# Editing a minibinder against a grass HMA domain

The binder covers the strands of an HMA domain-containing protein from the grass family, Poaceae, along with neighbouring loops and helical edges. It is a 66-residue minibinder that lays two helices across this surface.

Target: MDYRQFYCMTLRMSIDCNGCYQKIRRALLQMQELESHLIDRKHGRVSVWGAFSPQDVAIKIRKRTNRRVEILELREAAGPGGGDEQGAGGGQMPPN

Starting binder: PSRIIEFIRFIIRTFVKDGIDPEELRRDFKEMLKQFLKRNGLSSRELYDYYLREFEKLLEEALRRN

A model of the two together, with the target as the first chain:
Amino acid sequence: MDYRQFYCMTLRMSIDCNGCYQKIRRALLQMQELESHLIDRKHGRVSVWGAFSPQDVAIKIRKRTNRRVEILELREAAGPGGGDEQGAGGGQMPPN
Amino acid sequence: PSRIIEFIRFIIRTFVKDGIDPEELRRDFKEMLKQFLKRNGLSSRELYDYYLREFEKLLEEALRRN
Repeated sequence: MDYRQFYCMTLRMSIDCNGCYQKIRRALLQMQELESHLIDRKHGRVSVWGAFSPQDVAIKIRKRTNRRVEILELREAAGPGGGDEQGAGGGQMPPN
Repeated sequence: PSRIIEFIRFIIRTFVKDGIDPEELRRDFKEMLKQFLKRNGLSSRELYDYYLREFEKLLEEALRRN
């Protein structure tokens, strides 16, 4: 069972052709820990979010794409500490 | 709040800070949103329109402050 923190992360990666783009896209789609991703092909940026270890995800992407990966920004989202129901004035778990 | 809304805020902040073209971000977001909804079995015009509207609001706010 995965209780990892929820993160939003932006990576710098070279995306200089359609083949490179498709390889990166396929790798990201295979990673179940990622809820979604956004690829900015023109500026070589890949943003991801999900419940994961940032280091593990960066390493996994590098290995699967054989491309350098630089973490540009990392932000811990409001983490799920427990249930997803908010109590008025009690719970830390916002509805999503 | 929805985690996708947190991701929307994150990408807007990151991309506007870097001076990236808002129209390119809008295009990329629309593609991402379609894939996200499809992958989660939530392919609904209503949900798509809702999240796109939230994105547009947050993007406009970020551009106005910048």

Every structure and binding outcome here comes from computation, not experiment. Each candidate is compared with the template, the best design so far. Edited residues are always the binder's, and their partners the target's.

## K17R

Problem: Lys17 makes no steady contact. Does K17R give better predicted affinity?

Solution: Yes, better. Arg17 forms a salt bridge with target Glu73, probably helped by its longer reach. This becomes the template.

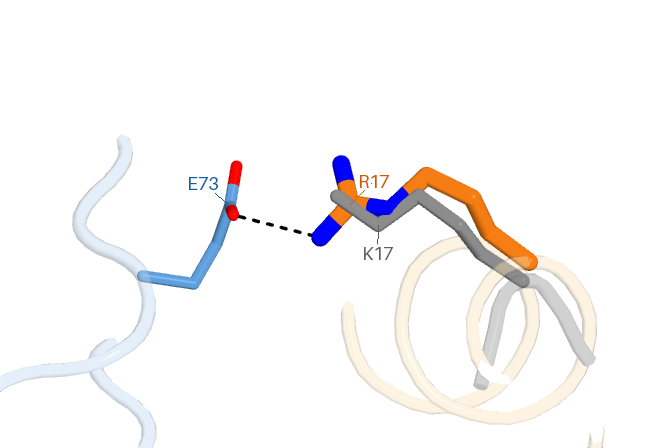
K17R beside target Glu73, with the old side chain gray, the new orange and target residues blue. The close-ups each come from a single predicted structure, whose polar contacts are dashed; some don't hold up in repeat predictions, and the text doesn't count them.

## R13N/M32F/Q35V

Problem: Arg13 sits near target Arg75, Met32 rests on Ser36 and Leu38, and Gln35 grazes Arg25. Is R13N/M32F/Q35V predicted to be stickier?

Solution: No, far less sticky. Asn13 has no steady partner, Phe32 adds target His37, and Val35 still grazes Arg25. The ring may crowd the interface, but no edit is isolated.

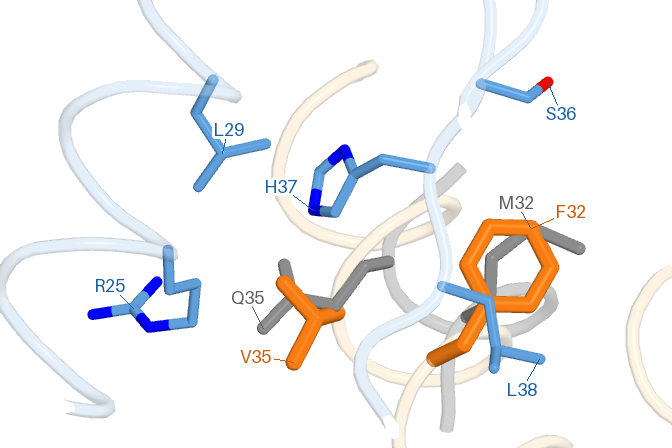
M32F/Q35V with target Arg25, Ser36, His37 and Leu38.

## D28N

Problem: Asp28 lies against target Leu38, near Asp40. Is D28N expected to bind more tightly?

Solution: Yes, more tightly. Asn28 keeps Leu38 and hydrogen-bonds to the backbone of target Ile39. The neutral amide likely also relieves repulsion from Asp40. The edit is kept.

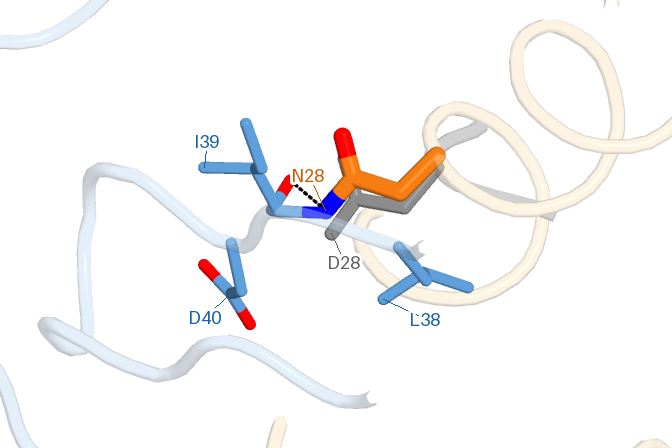
D28N with target Leu38, Ile39 and Asp40.

## E6K

Problem: Glu6 brushes target Cys8, Ala77 and Ala78. Is predicted binding better or worse after E6K?

Solution: Neither, it should be similar. Lys6 meets Ala77 and hydrogen-bonds to its backbone, perhaps too exposed a contact to matter. The template stands.

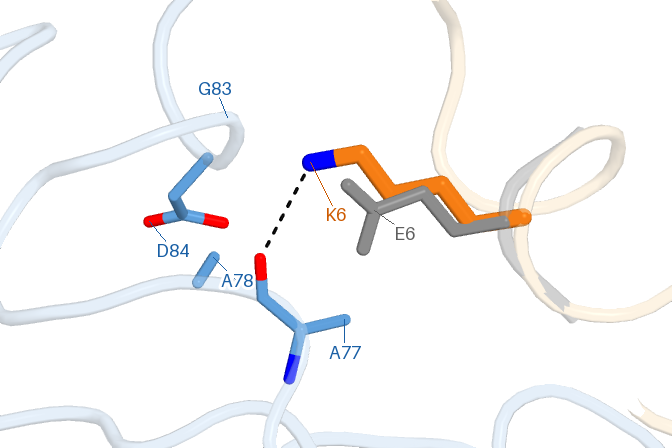
E6K with target Ala77 and Ala78.

## Q35D

Problem: Gln35 lightly touches target Arg25 and Leu29. Is Q35D a predicted improvement?

Solution: No, a step backward. Asp35 forms a salt bridge with Arg25, but binder Asn28 loses its backbone hydrogen bond and binder Leu25 leaves target Leu38. These losses may outweigh the gain.

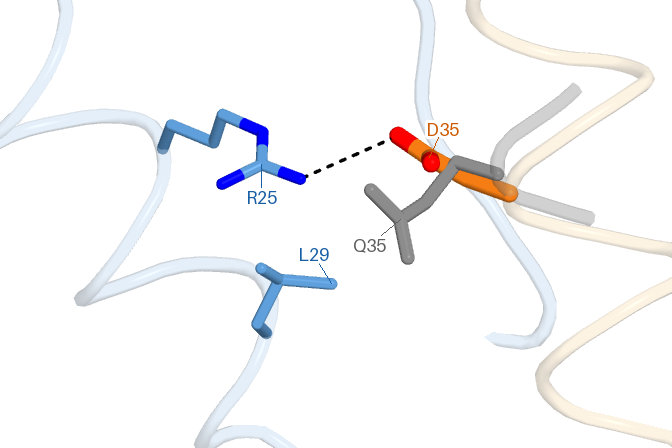
Q35D with target Arg25 and Leu29.

## M32L

Problem: Met32 lies across target Ser36, His37 and Leu38. Does M32L give better predicted affinity?

Solution: No, far poorer. Leu32 touches the same residues, so the contacts offer no explanation. Its branched shape may fit less easily than flexible methionine.

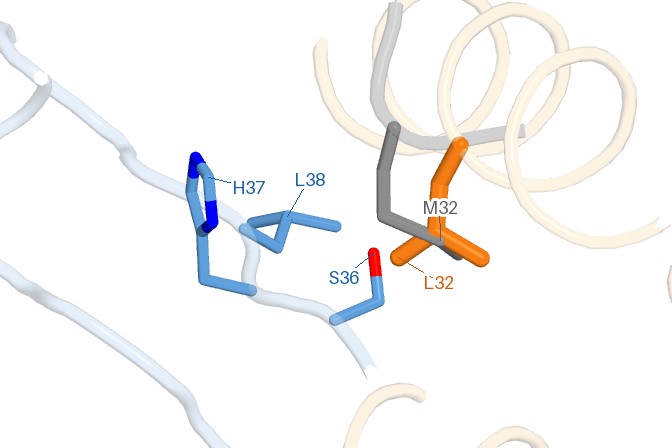
M32L with target Ser36, His37 and Leu38.

## F7I

Problem: Phe7 nestles against target Cys8, Ser47, Val48 and Trp49. Is F7I expected to be stickier?

Solution: No, far less sticky, and the binder cannot be placed with confidence. Hydrophobicity alone seems unable to replace the flat ring.

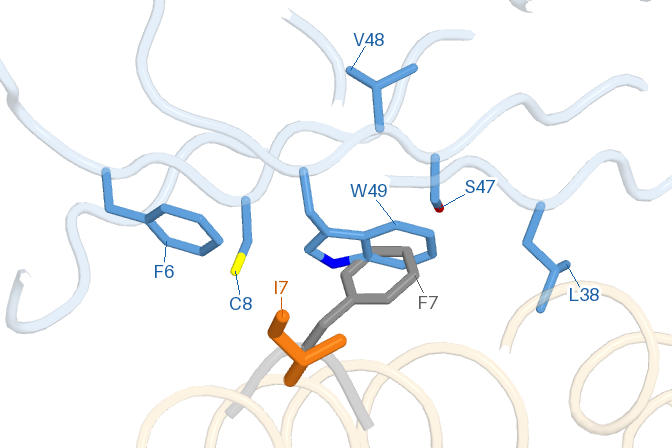
F7I with target Cys8, Ser47, Val48 and Trp49.

## F10Y

Problem: Phe10 covers target Cys8, Met9, Thr10, Glu73 and Arg75. Is F10Y predicted to bind more tightly?

Solution: No, less tightly. Tyr10 hydrogen-bonds to Thr10 but gives up Met9, and binder Thr14 leaves Glu73. Accommodating the hydroxyl may cost more than its bonds repay.

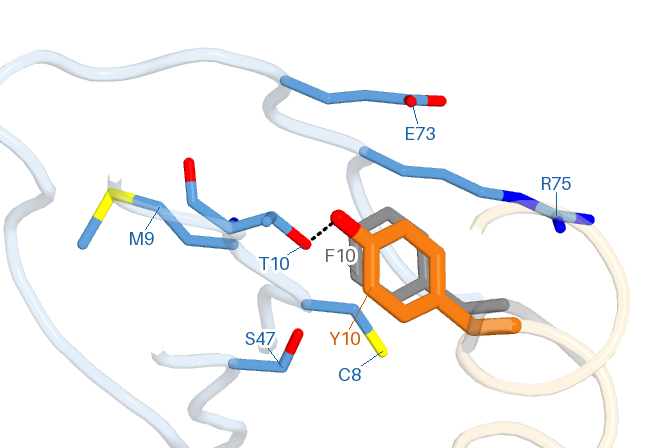
F10Y with target Cys8, Met9, Thr10, Glu73 and Arg75.

## F7A

Problem: Phe7 spans target Cys8 and Ser47 through Trp49. Is modelled binding better or worse after F7A?

Solution: Much worse. Ala7 reaches only Trp49, probably leaving a gap where the ring sat.

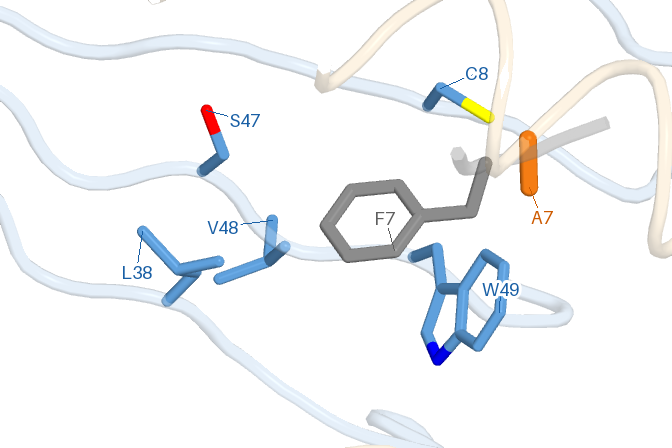
F7A with target Cys8, Ser47, Val48 and Trp49.

## F15Y/Q35D

Problem: Phe15 touches target Leu38, Asp40 and Arg45, while Gln35 skims Arg25 and Leu29. Is F15Y/Q35D a predicted improvement?

Solution: Yes, an improvement, and both edits are kept. Tyr15 hydrogen-bonds to target Ser47. Asp35 pairs with Arg25 and hydrogen-bonds to His37, while binder Phe7 gains target Ser36 and His37. Since Q35D alone fared worse, the gain seems to need Tyr15, by itself or in partnership.

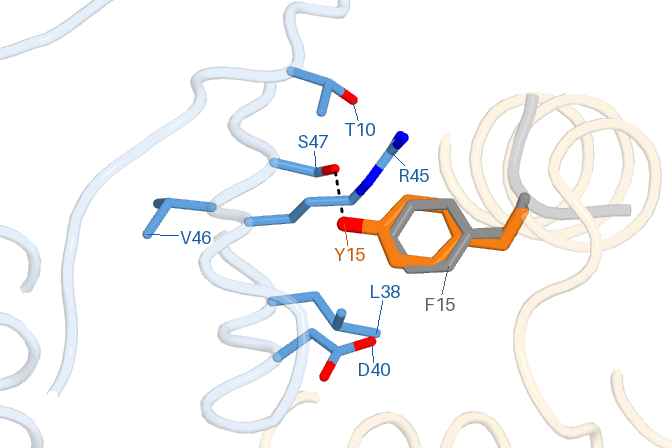
F15Y with target Leu38, Asp40, Arg45 and Ser47.

## Y15M

Problem: Tyr15 rests on target Leu38 and Arg45 and hydrogen-bonds to Ser47. Does Y15M give better predicted affinity?

Solution: No, far poorer. Met15 retains only Arg45, and binder Asp35 loses its hydrogen bond to target His37. The ring and hydroxyl likely steady the wider interface.

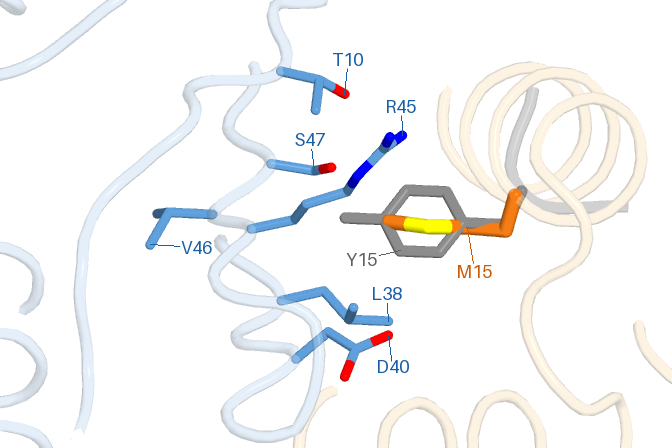
Y15M with target Leu38, Arg45 and Ser47.

## T14V

Problem: Thr14 sits against target Glu73. Is T14V predicted to be stickier?

Solution: No, far less sticky. Val14 still touches Glu73, but binder Ile11 leaves target Leu38 and the Asp35 hydrogen bond disappears. A methyl probably suits the carboxylate less than threonine's hydroxyl, which bonds to it in the starting design.

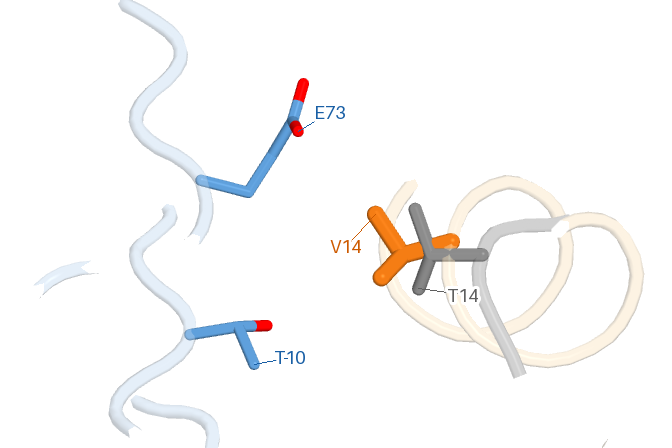
T14V with target Thr10 and Glu73.

## R3Y/F7I/N40K

Problem: Arg3 touches target Phe6, Trp49 and Pro80, Phe7 sits among the strands, and Asn40 has no steady partner. Is R3Y/F7I/N40K expected to bind more tightly?

Solution: No, far less tightly. The binder shifts, Tyr3 and Lys40 both engage target Glu35, and Ile7 touches only Phe6 and Trp49. Given its earlier result alone, F7I is the likeliest cause.

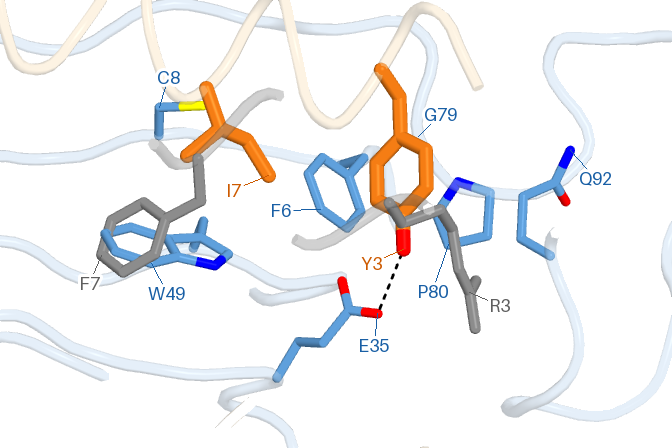
R3Y/F7I with target Phe6, Glu35, Trp49 and Pro80.

## F36I/R39E

Problem: Phe36 grazes target Glu35, Ser36 and Trp49. Arg39 hydrogen-bonds to the backbone of target Leu29, Met31 and Leu34. Is predicted binding better or worse after F36I/R39E?

Solution: Much worse. The binder moves, Ile36 meets target Leu38, and Glu39 pairs with Arg25. Glutamate cannot donate hydrogen bonds to backbone carbonyls, a plausible cause, though neither edit is isolated.

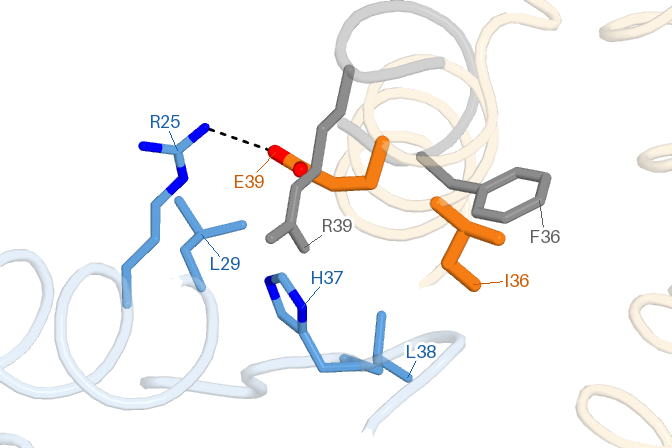
F36I/R39E with target Arg25, Leu29, His37 and Leu38, the old binder overlaid on the new pose.

## F7N

Problem: Phe7 contacts target Cys8, Ser36, His37 and Ser47 through Trp49. Is F7N a predicted improvement?

Solution: No, a large step backward. Asn7 trades all that packing for a hydrogen bond to the backbone of target Ala78. Again, the site appears to need the ring.

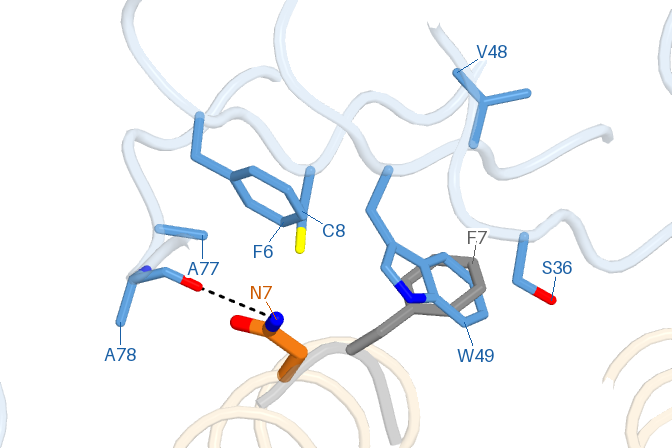
F7N with target Cys8, Trp49 and Ala78.

## R3G/I4Y/M32A

Problem: Arg3 touches target Phe6, Trp49 and Pro80, Ile4 touches Trp49, and Met32 touches His37 and Leu38. Does R3G/I4Y/M32A give better predicted affinity?

Solution: Yes, better, and this becomes the template. Gly3 makes only glancing contact, Tyr4 lies against target Ser36 and Trp49, and Ala32 keeps Leu38. Binder Phe29 also reaches Leu38, and binder Asn28 hydrogen-bonds to Asp40. Smaller side chains may let the helices settle, but the credit cannot be divided.

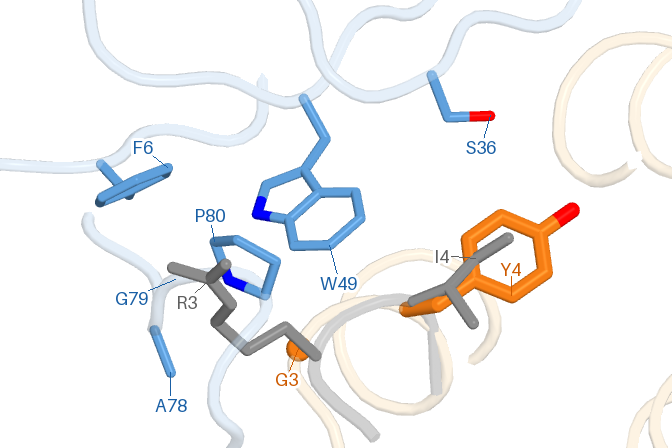
R3G/I4Y with target Phe6, Ser36, Trp49 and Pro80.

## E24D/R39K

Problem: Glu24 touches target Lys42 and His43, near Asp40. Arg39 bonds to the backbone of target Leu29, Met31 and Leu34. Is E24D/R39K expected to be stickier?

Solution: No, about equally sticky. Asp24 forms a salt bridge with Lys42, while Lys39 bonds only to Leu34. Gains and losses may cancel, and the template stays.

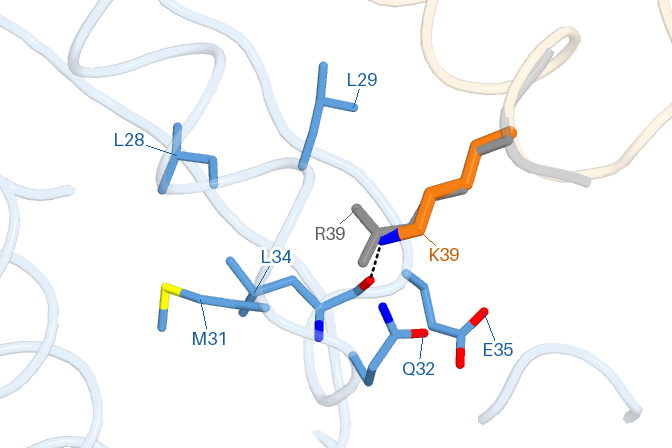
R39K with target Leu29, Met31 and Leu34.

## R39K

Problem: Arg39 rests on target Leu29 and bonds to the backbone there and at Met31 and Leu34. Is R39K alone predicted to bind more tightly?

Solution: No, about as tightly. Lys39 holds Met31 and Leu34, suggesting that either positive donor serves. Arg39 remains.

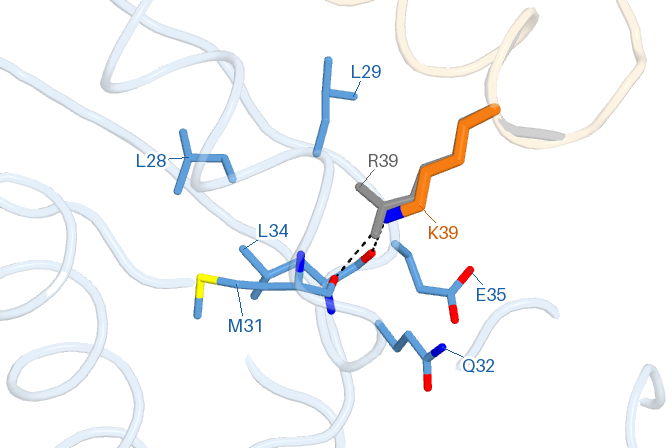
R39K with target Leu29, Met31 and Leu34.

## P1N/I20V

Problem: Pro1 has no steady contact, and Ile20 touches target His43 and Arg45. Is predicted binding better or worse after P1N/I20V?

Solution: Neither, it should be similar. Asn1 meets target Pro80, while Val20 keeps only His43. These peripheral changes may be minor or offsetting, and neither is kept.

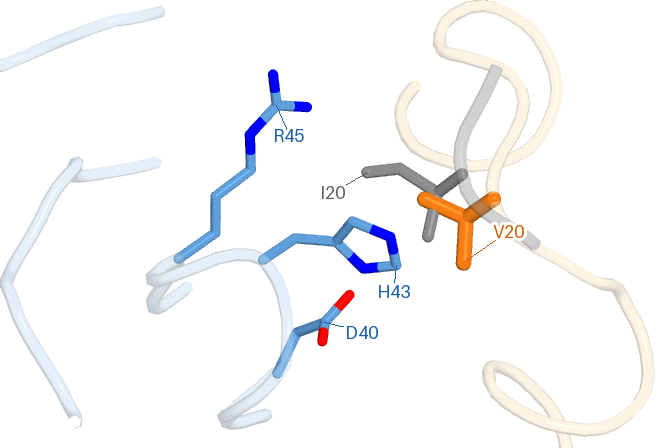
I20V with target His43 and Arg45.

## What this target wants

The best design carries R3G/I4Y/F15Y/K17R/D28N/M32A/Q35D. It is predicted to bind far better than the start, with a confidently modelled interface.

Final binder: PSGYIEFIRFIIRTYVRDGIDPEELRRNFKEALKDFLKRNGLSSRELYDYYLREFEKLLEEALRRN

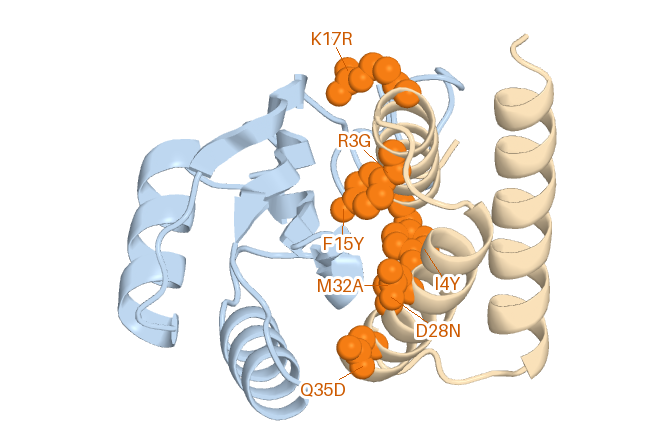
The final complex, target pale blue and binder pale orange, with side chains that differ from the start as orange spheres.

On the first helix, the predictions favor aromatic rings against the target's strands: Phe7 by target Cys8 and Trp49, Phe10 by Met9, and Tyr15 bonding to Ser47. They also favor polar Thr14 and positive Arg17 beside target Glu73.

On the second helix, they favor neutral Asn28 near target Asp40 and arginine or lysine at binder position 39, facing the target's backbone. Asp35, opposite target Arg25, is favored only alongside Tyr15, and Gly3, Tyr4 and Ala32 only as a set.

The predictions argue against removing the ring at binder position 7 or 15, adding a hydroxyl at 10, removing one at 14, or placing leucine at 32. An extra hydrogen bond or salt bridge is a poor guide when it costs packing elsewhere.